Student: What surface does this nanobody cover on its target, the homeodomain-like protein from Emiliania huxleyi?

Target: KEWSPHEDELIRRGVEQLGCRWRVIAAQLPGRSDDAVRNRWSRLQDTAKSRTGGRDGGERSSWTRAEDDVIVQGVSELGHKWFEIARRLPGRTDHAIRNRW

Starting nanobody: EVQLQASGGGLVQPGGSLRLSCAASGIELLLNTMSWYRQAPGKQREVVATIKGSGITRYQDSVEGRFTISRDMAKNTVYLQMNSLKPEDTAVYFCNARPIFQPGVQYWGQGTQVTVSS

Backbone model:
């Protein structure tokens, strides 16, 4: 069974707000086990890294003012939706952005 | 159904402390992002402190170092410890819950008045 965009968004929101509590997140996704959710999260992270061209999911170098401005604006518009904000910063992960905030 | 009961407000002198409580029913704290907001007369309601389901906290710059949000999962209660209170902290304080898995939904408690005055 393919993963829907809605399910992917719930996983992202769950990780953002709960961390790696896979059983809690999976309880909100009918028909999905905690293992399935964890595996899907891993694939979502792998796809994000490939799309951005970055080497890892953490901070790699000094943060620029332009990047800080994107974070501030993203939080203003979206709140703490680090995955959504990360789409505006090629080469930075949601974990790196959250840590910078 | 869902109820957020805020309490602990009062009159206090500058430099004093208060502890606000928000007793929740109908929701689980783990599944909600919990926040304290405040609204001074003539001003917009503003977020003061937030605690995620994970326990990670965030504070408005003007209260960081003075206010601490915390929670007790067994009592299903969220707290705001307010130290070194200033007259500008005078406001009605509100408890807010945002269900993690229901985007756009939020619940508000009744406000509790905090007055910091000589």
């Amino acid at each position: 069974k393919e993963w829907s965009p809605h399910e992917d968004e719930l996983i992202r929101r769950g990780v953002e707000q709960l961390g790696c509590r896979w059983r809690v997140i999976a309880a909100q996704l009918p028909g999905r086990s905690d293992d399935a959710v964890r595996n899907r999260w891993s694939r979502l992270q792998d796809t994000a890294k490939s799309r951005t061209g970055g080497r890892d999911g953490g901070e790699r170098s000094s943060w620029t003012r332009a990047e800080d401005d994107v974070i501030v604006q993203g939080v203003s518009e979206l709140g703490h939706k680090w995955f959504e904000i990360a789409r505006r910063l090629p080469g930075r992960t949601d974990h790196a952005i959250r840590n910078r905030w | 159904e869902v109820q957020l009961q805020a309490s602990g407000g009062g009159l206090v002198q500058p430099g004093g402390s208060l502890r606000l409580s928000c007793a929740a029913s109908g929701i689980e704290l783990l599944l909600n992002t919990m926040s304290w907001y405040r609204q001074a007369p003539g001003k917009q309601r503003e977020v003061v402190a937030t605690i995620k389901g994970s326990g990670i906290t965030r504070y408005q710059d003007s209260v960081e170092g003075r206010f601490t949000i915390s929670r007790d999962m067994a009592k299903n209660t969220v707290y705001l410890q307010m130290n070194s209170l200033k007259p500008e902290d005078t406001a009605v304080y509100f408890c807010n819950a945002r269900p993690i898995f229901q985007p756009g939904v939020q619940y508000w408690g009744q406000g509790t008045q905090v007055t910091v005055s000589s």

Tutor: A mostly helical patch, where the target's greasy L10, L18, V24 and I25 lie beside polar R13, E16 and Q17. Numbering runs sequentially along each chain. Every structure and binding outcome here is predicted, not measured.

Student: In the binder's CDR2 and CDR3, R to G at position 58 with F to W at position 101 would impair recognition. True?

Tutor: True, predicted recognition suffers badly. R58 only grazes target H80, but F101 nestles among target L10, G14, L18, I25 and Q28. The variant has no reliable placement. Tryptophan may be too bulky, though neither replacement is isolated.

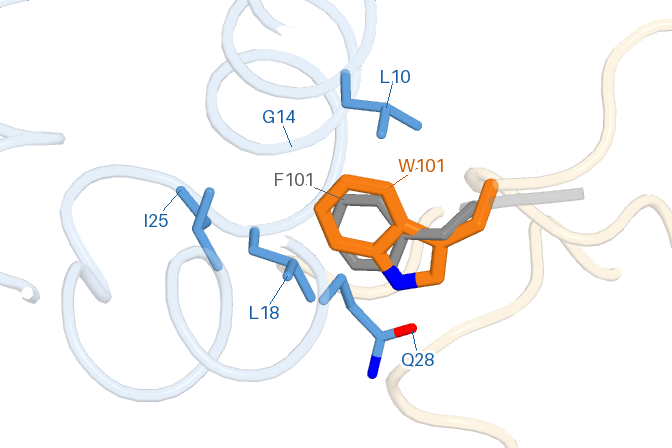
F to W at position 101 by target L10, L18 and I25, with the old side chain gray, the new orange and the target blue. These views use one predicted model apiece and draw its polar contacts as dashes; the description keeps to bonds found in a majority of the models.

Student: Would you expect I to F at position 100 to loosen the hold?

Tutor: Yes, the modelled hold loosens. I100, in CDR3, rests against target R13, Q17 and L18. With phenylalanine the docking becomes uncertain, suggesting a ring fits poorly.

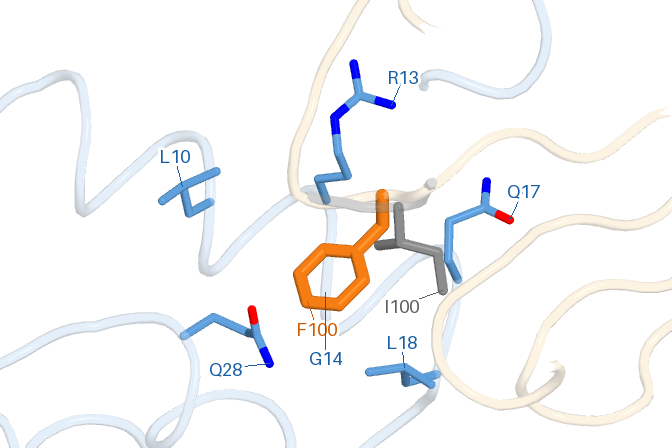
I to F at position 100, overlaid on the earlier pose near target R13, Q17 and L18.

Student: Does binding survive K to L at position 52, S to H at 54 and P to G at 103?

Tutor: No, it is predicted to weaken, with no dependable pose. In CDR2, K52 forms a salt bridge with target E16, which leucine cannot, and S54 bonds to target Q17's backbone. CDR3's P103 leans on target R13. Any of these replacements could matter.

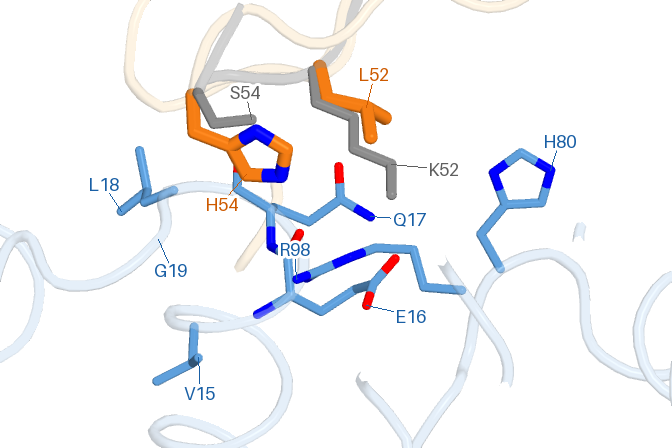
K to L at position 52 and S to H at 54, overlaid near target E16, Q17 and L18.

Student: F to N at position 101 would impair recognition. True?

Tutor: True, severely, in the prediction. No trustworthy pose emerges; small, polar asparagine probably cannot fill the ring's greasy seat.

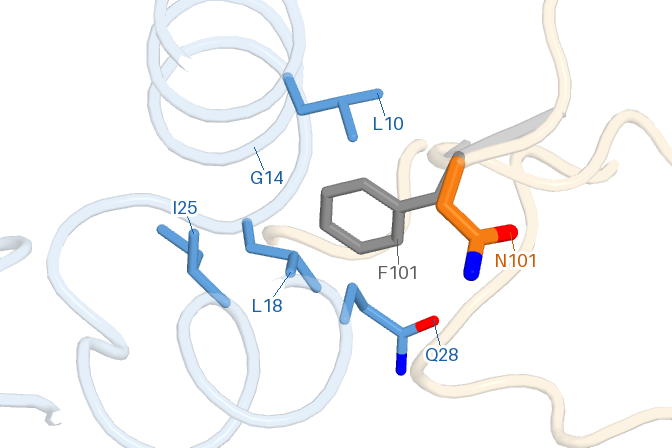
F to N at position 101, overlaid near target L10, L18 and I25.

Student: Would F to L at position 101 with P to W at 103 loosen the hold?

Tutor: Yes, the computed hold is far looser, and the placement unresolved. Leucine may underfill F101's site, or tryptophan may crowd target R13.

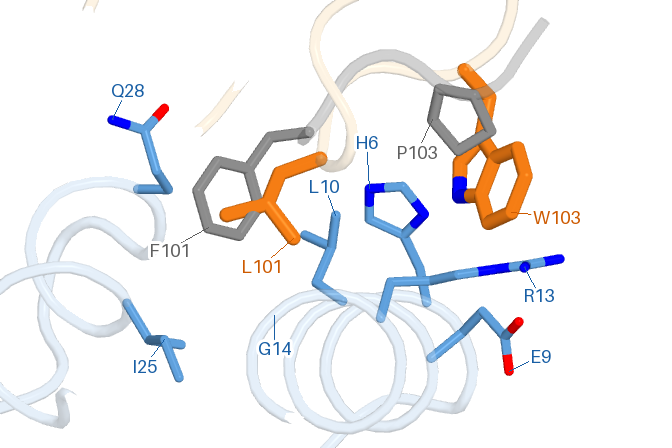
F to L at position 101 and P to W at 103 near target L10, R13 and I25.

Student: Does binding survive T to I at position 33 with P to K at 103?

Tutor: Yes, predicted binding is about level, so the parent sequence stays. CDR1's position 33 trades its hydrogen bond to target Q17 for nonpolar contact, and K103 puts positive charge near target R13. The binder shifts, and its F101 leaves target I25. These contacts don't explain the tolerance.

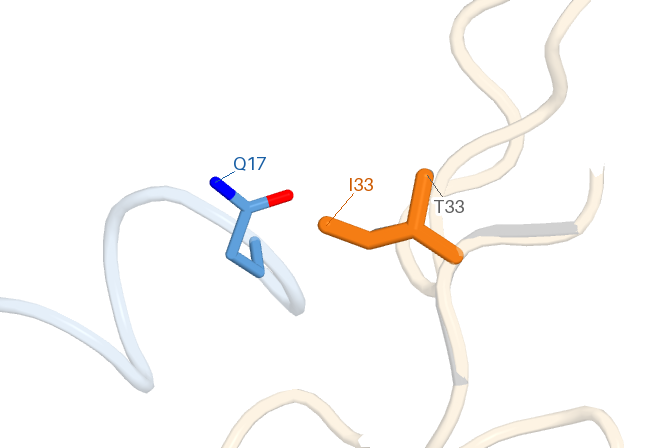
T to I at position 33 beside target Q17.

Student: S to G at position 54 with P to I at 103 would impair recognition. True?

Tutor: Not true; predicted recognition improves, and this design becomes the parent sequence. In a shifted pose, G54 gives up touching target L18 but keeps the backbone bond to Q17. I103 reaches target L10 as well as R13. That added nonpolar contact may help, though the credit can't be divided.

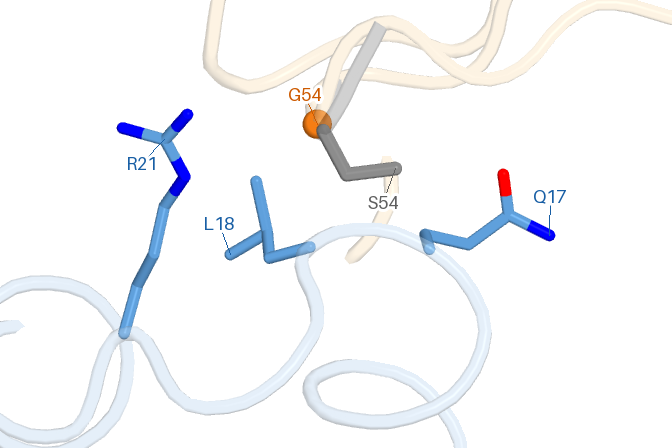
S to G at position 54 near target Q17, L18 and R21.

Student: Would L to I at position 30, G to D at 53 and P to A at 99 loosen the hold?

Tutor: Yes, greatly, in the model, leaving no credible pose. In the parent sequence, CDR1's L30 touches target L18 and V24, CDR2's G53 bonds backbone to backbone with target Q17, and CDR3's P99 brushes target R13. Aspartate might disturb that close backbone approach.

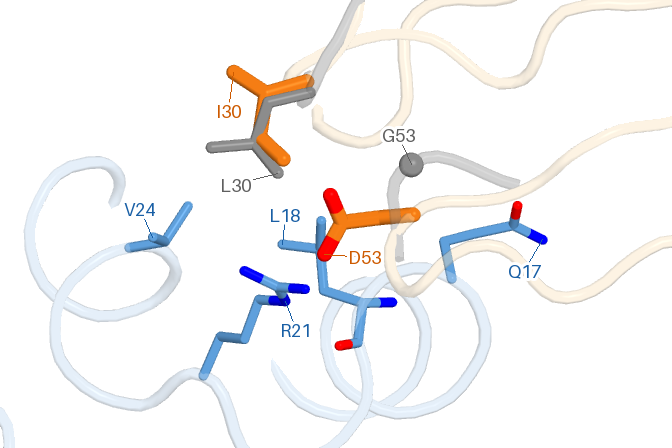
L to I at position 30 and G to D at 53, overlaid near target Q17, L18 and V24.

Student: Does binding survive L to I at position 31 with K to E at 52?

Tutor: No, predicted binding falls steeply and the docking is uncertain. CDR1's L31 only skims target V24 and Q28, so the likelier cause is a negative charge replacing target E16's positive partner.

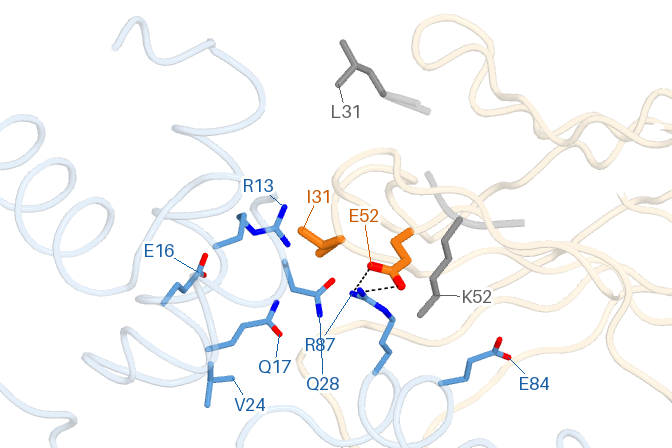
L to I at position 31 and K to E at 52 near target E16, V24 and Q28.

Student: K to Y at position 52 with G to N at 53 would impair recognition. True?

Tutor: True, computed recognition is much poorer, without a settled pose. Tyrosine cannot form the salt bridge to target E16, and asparagine may crowd Q17; either could be responsible.

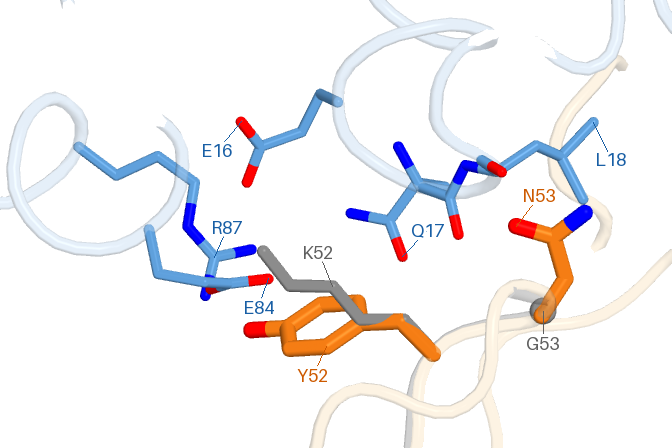
K to Y at position 52 and G to N at 53, overlaid near target E16 and Q17.

Student: Would L to I at position 30, T to S at 33 and Q to V at 106 loosen the hold?

Tutor: No, it is predicted to tighten, and all three enter the parent sequence. I30 now only brushes target L18 and R21, S33 lacks threonine's bond to target Q17, and CDR3's position 106 has no lasting contact either way. The binder shifts, and its G53 exchanges one hydrogen bond to Q17 for another. The contacts leave this gain unexplained.

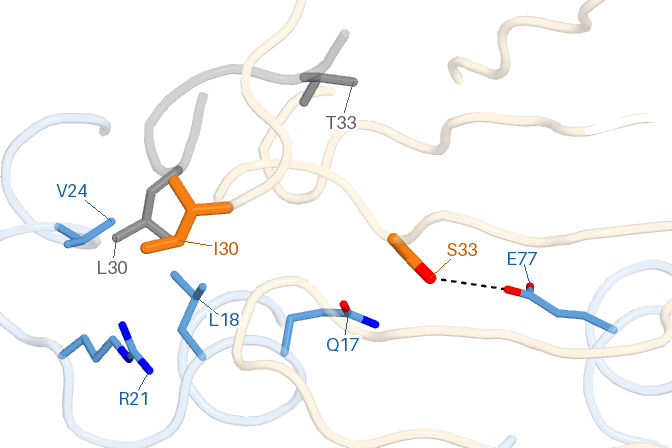
L to I at position 30 and T to S at 33 near target Q17, L18 and R21.

Student: Does binding survive P to A at position 99 alone?

Tutor: Yes, and predicted binding improves, so alanine is carried forward. Both residues bond to target R13 through their backbone, but the pose shifts and binder G53 regains its backbone-to-backbone bond with target Q17. Removing proline's ring may let the loop settle. With I30 and A99 both accommodated, D53 looks the likeliest cause of that earlier loss.

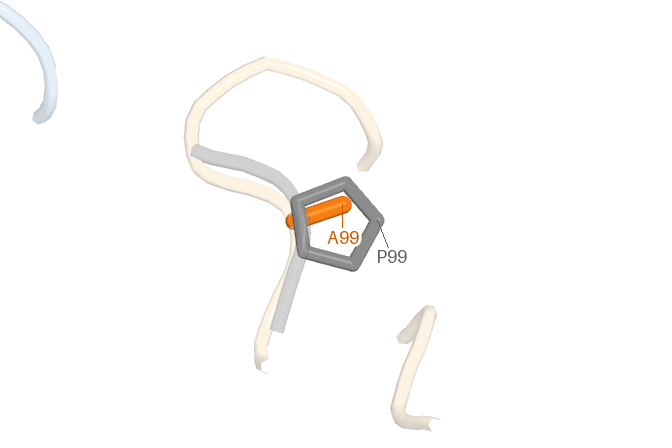
P to A at position 99, with no target residue close enough to draw.

Student: I to V at position 100 would impair recognition. True?

Tutor: True, predicted recognition drops sharply. Valine keeps the same contacts with target R13, Q17 and L18. Elsewhere, binder I30 gains contact with target R21, while G53 loses one bond to Q17. So large a drop isn't well explained, though isoleucine may simply fit more snugly.

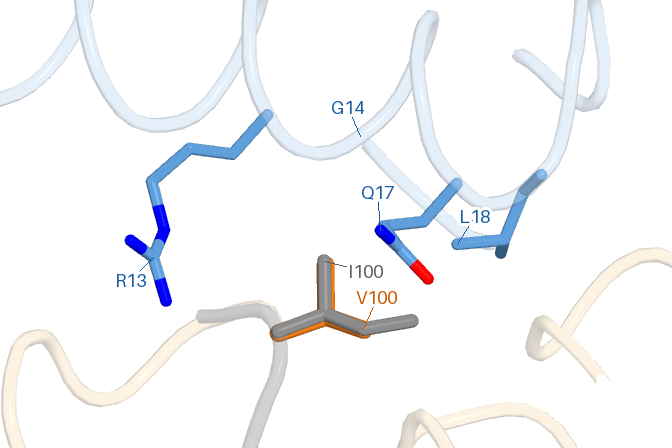
I to V at position 100 near target R13, Q17 and L18.

Student: Would I to K at position 103 loosen the hold?

Tutor: Yes, the modelled hold is much looser. Isoleucine lies against target E9, L10 and R13; lysine scarcely reaches R13. The binder shifts, its G54 bonding to target R21 and its A99 losing R13. Lysine seemed tolerable in place of proline, so losing isoleucine's packing probably matters more than charge.

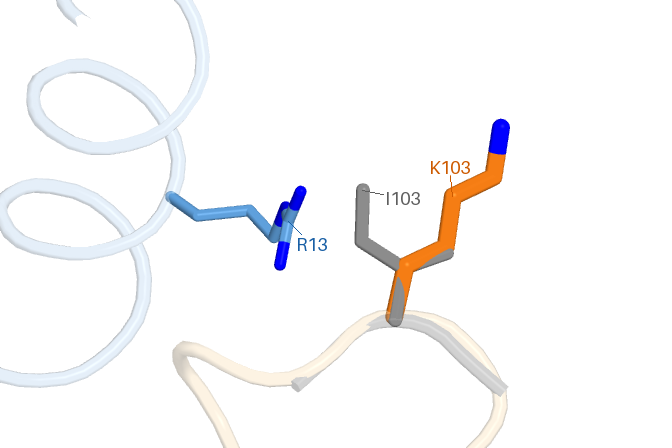
I to K at position 103 beside target R13.

Student: Does binding survive G to Y at position 54?

Tutor: No, predicted binding weakens greatly. Tyrosine touches target Q17 and L18, but the pose moves, and binder positions 53 and 54 each lose a hydrogen bond to Q17. The added bulk apparently displaces the backbone.

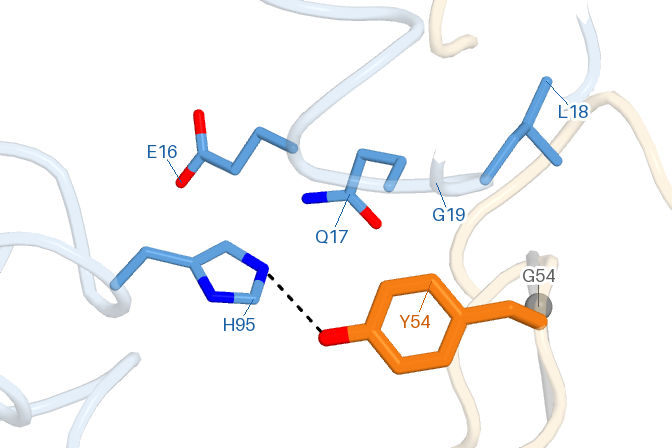
G to Y at position 54 near target Q17 and L18.

Student: A to P at position 99, I to P at 103 and V to Q at 106 would impair recognition. True?

Tutor: True, heavily, as computed. The pose shifts; P99 keeps the bond to target R13, P103 touches target L10 and R13 but loses E9, and position 106 stays uninvolved. Restoring P99 undoes a gain, but the other replacements may contribute.

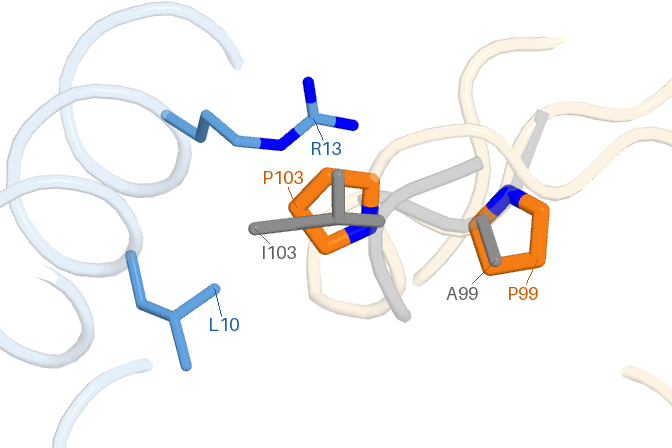
A to P at position 99 and I to P at 103 near target L10 and R13.

Student: Would G to Y at position 53, Q to Y at 102 and I to W at 103 loosen the hold?

Tutor: Yes, the predicted hold is far weaker, with no convincing pose. Large rings replace G53, which bonds twice to target Q17, CDR3's Q102, which grazes target R13, and the well-seated I103. Crowding is plausible, but no single replacement can be blamed.

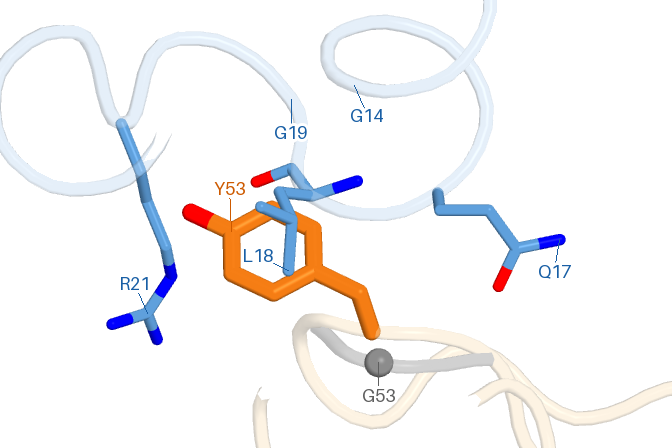
G to Y at position 53, overlaid near target Q17, L18 and R21.

Student: Which design comes out best, and what does this target want?

Tutor: The one carrying I30, S33, G54, A99, I103 and V106. It has a confidently modelled interface and far better predicted binding than the start.

Final sequence: EVQLQASGGGLVQPGGSLRLSCAASGIELILNSMSWYRQAPGKQREVVATIKGGGITRYQDSVEGRFTISRDMAKNTVYLQMNSLKPEDTAVYFCNARAIFQIGVVYWGQGTQVTVSS

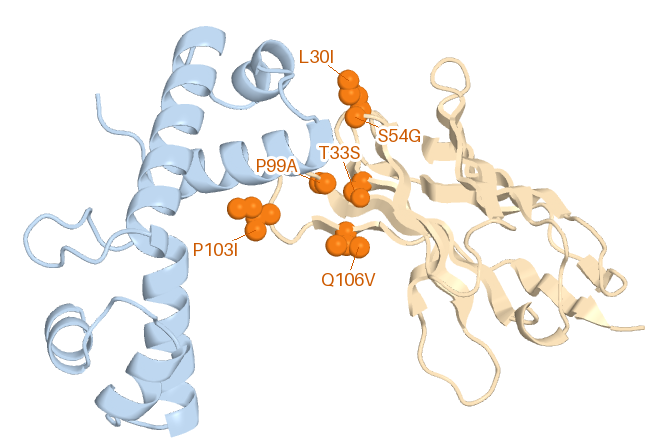
The whole final complex, with the target pale blue, the binder pale orange and changed side chains as orange spheres.

Tutor: The predictions favor a closely fitted nonpolar CDR3: F101 among target L10, G14, L18, I25 and Q28, I100 against R13, Q17 and L18, and I103 over E9, L10 and R13. Alanine is preferred to proline at binder position 99. In CDR2, they favor a positive K52 facing target E16, and glycines at 53 and 54 whose backbones bond to target Q17. They disfavor resizing the binder's side chain at 100, polar replacements for F101 or I103, and bulk at 54. Losing K52's charge or enlarging G53 also looks costly, though both appear only alongside other replacements.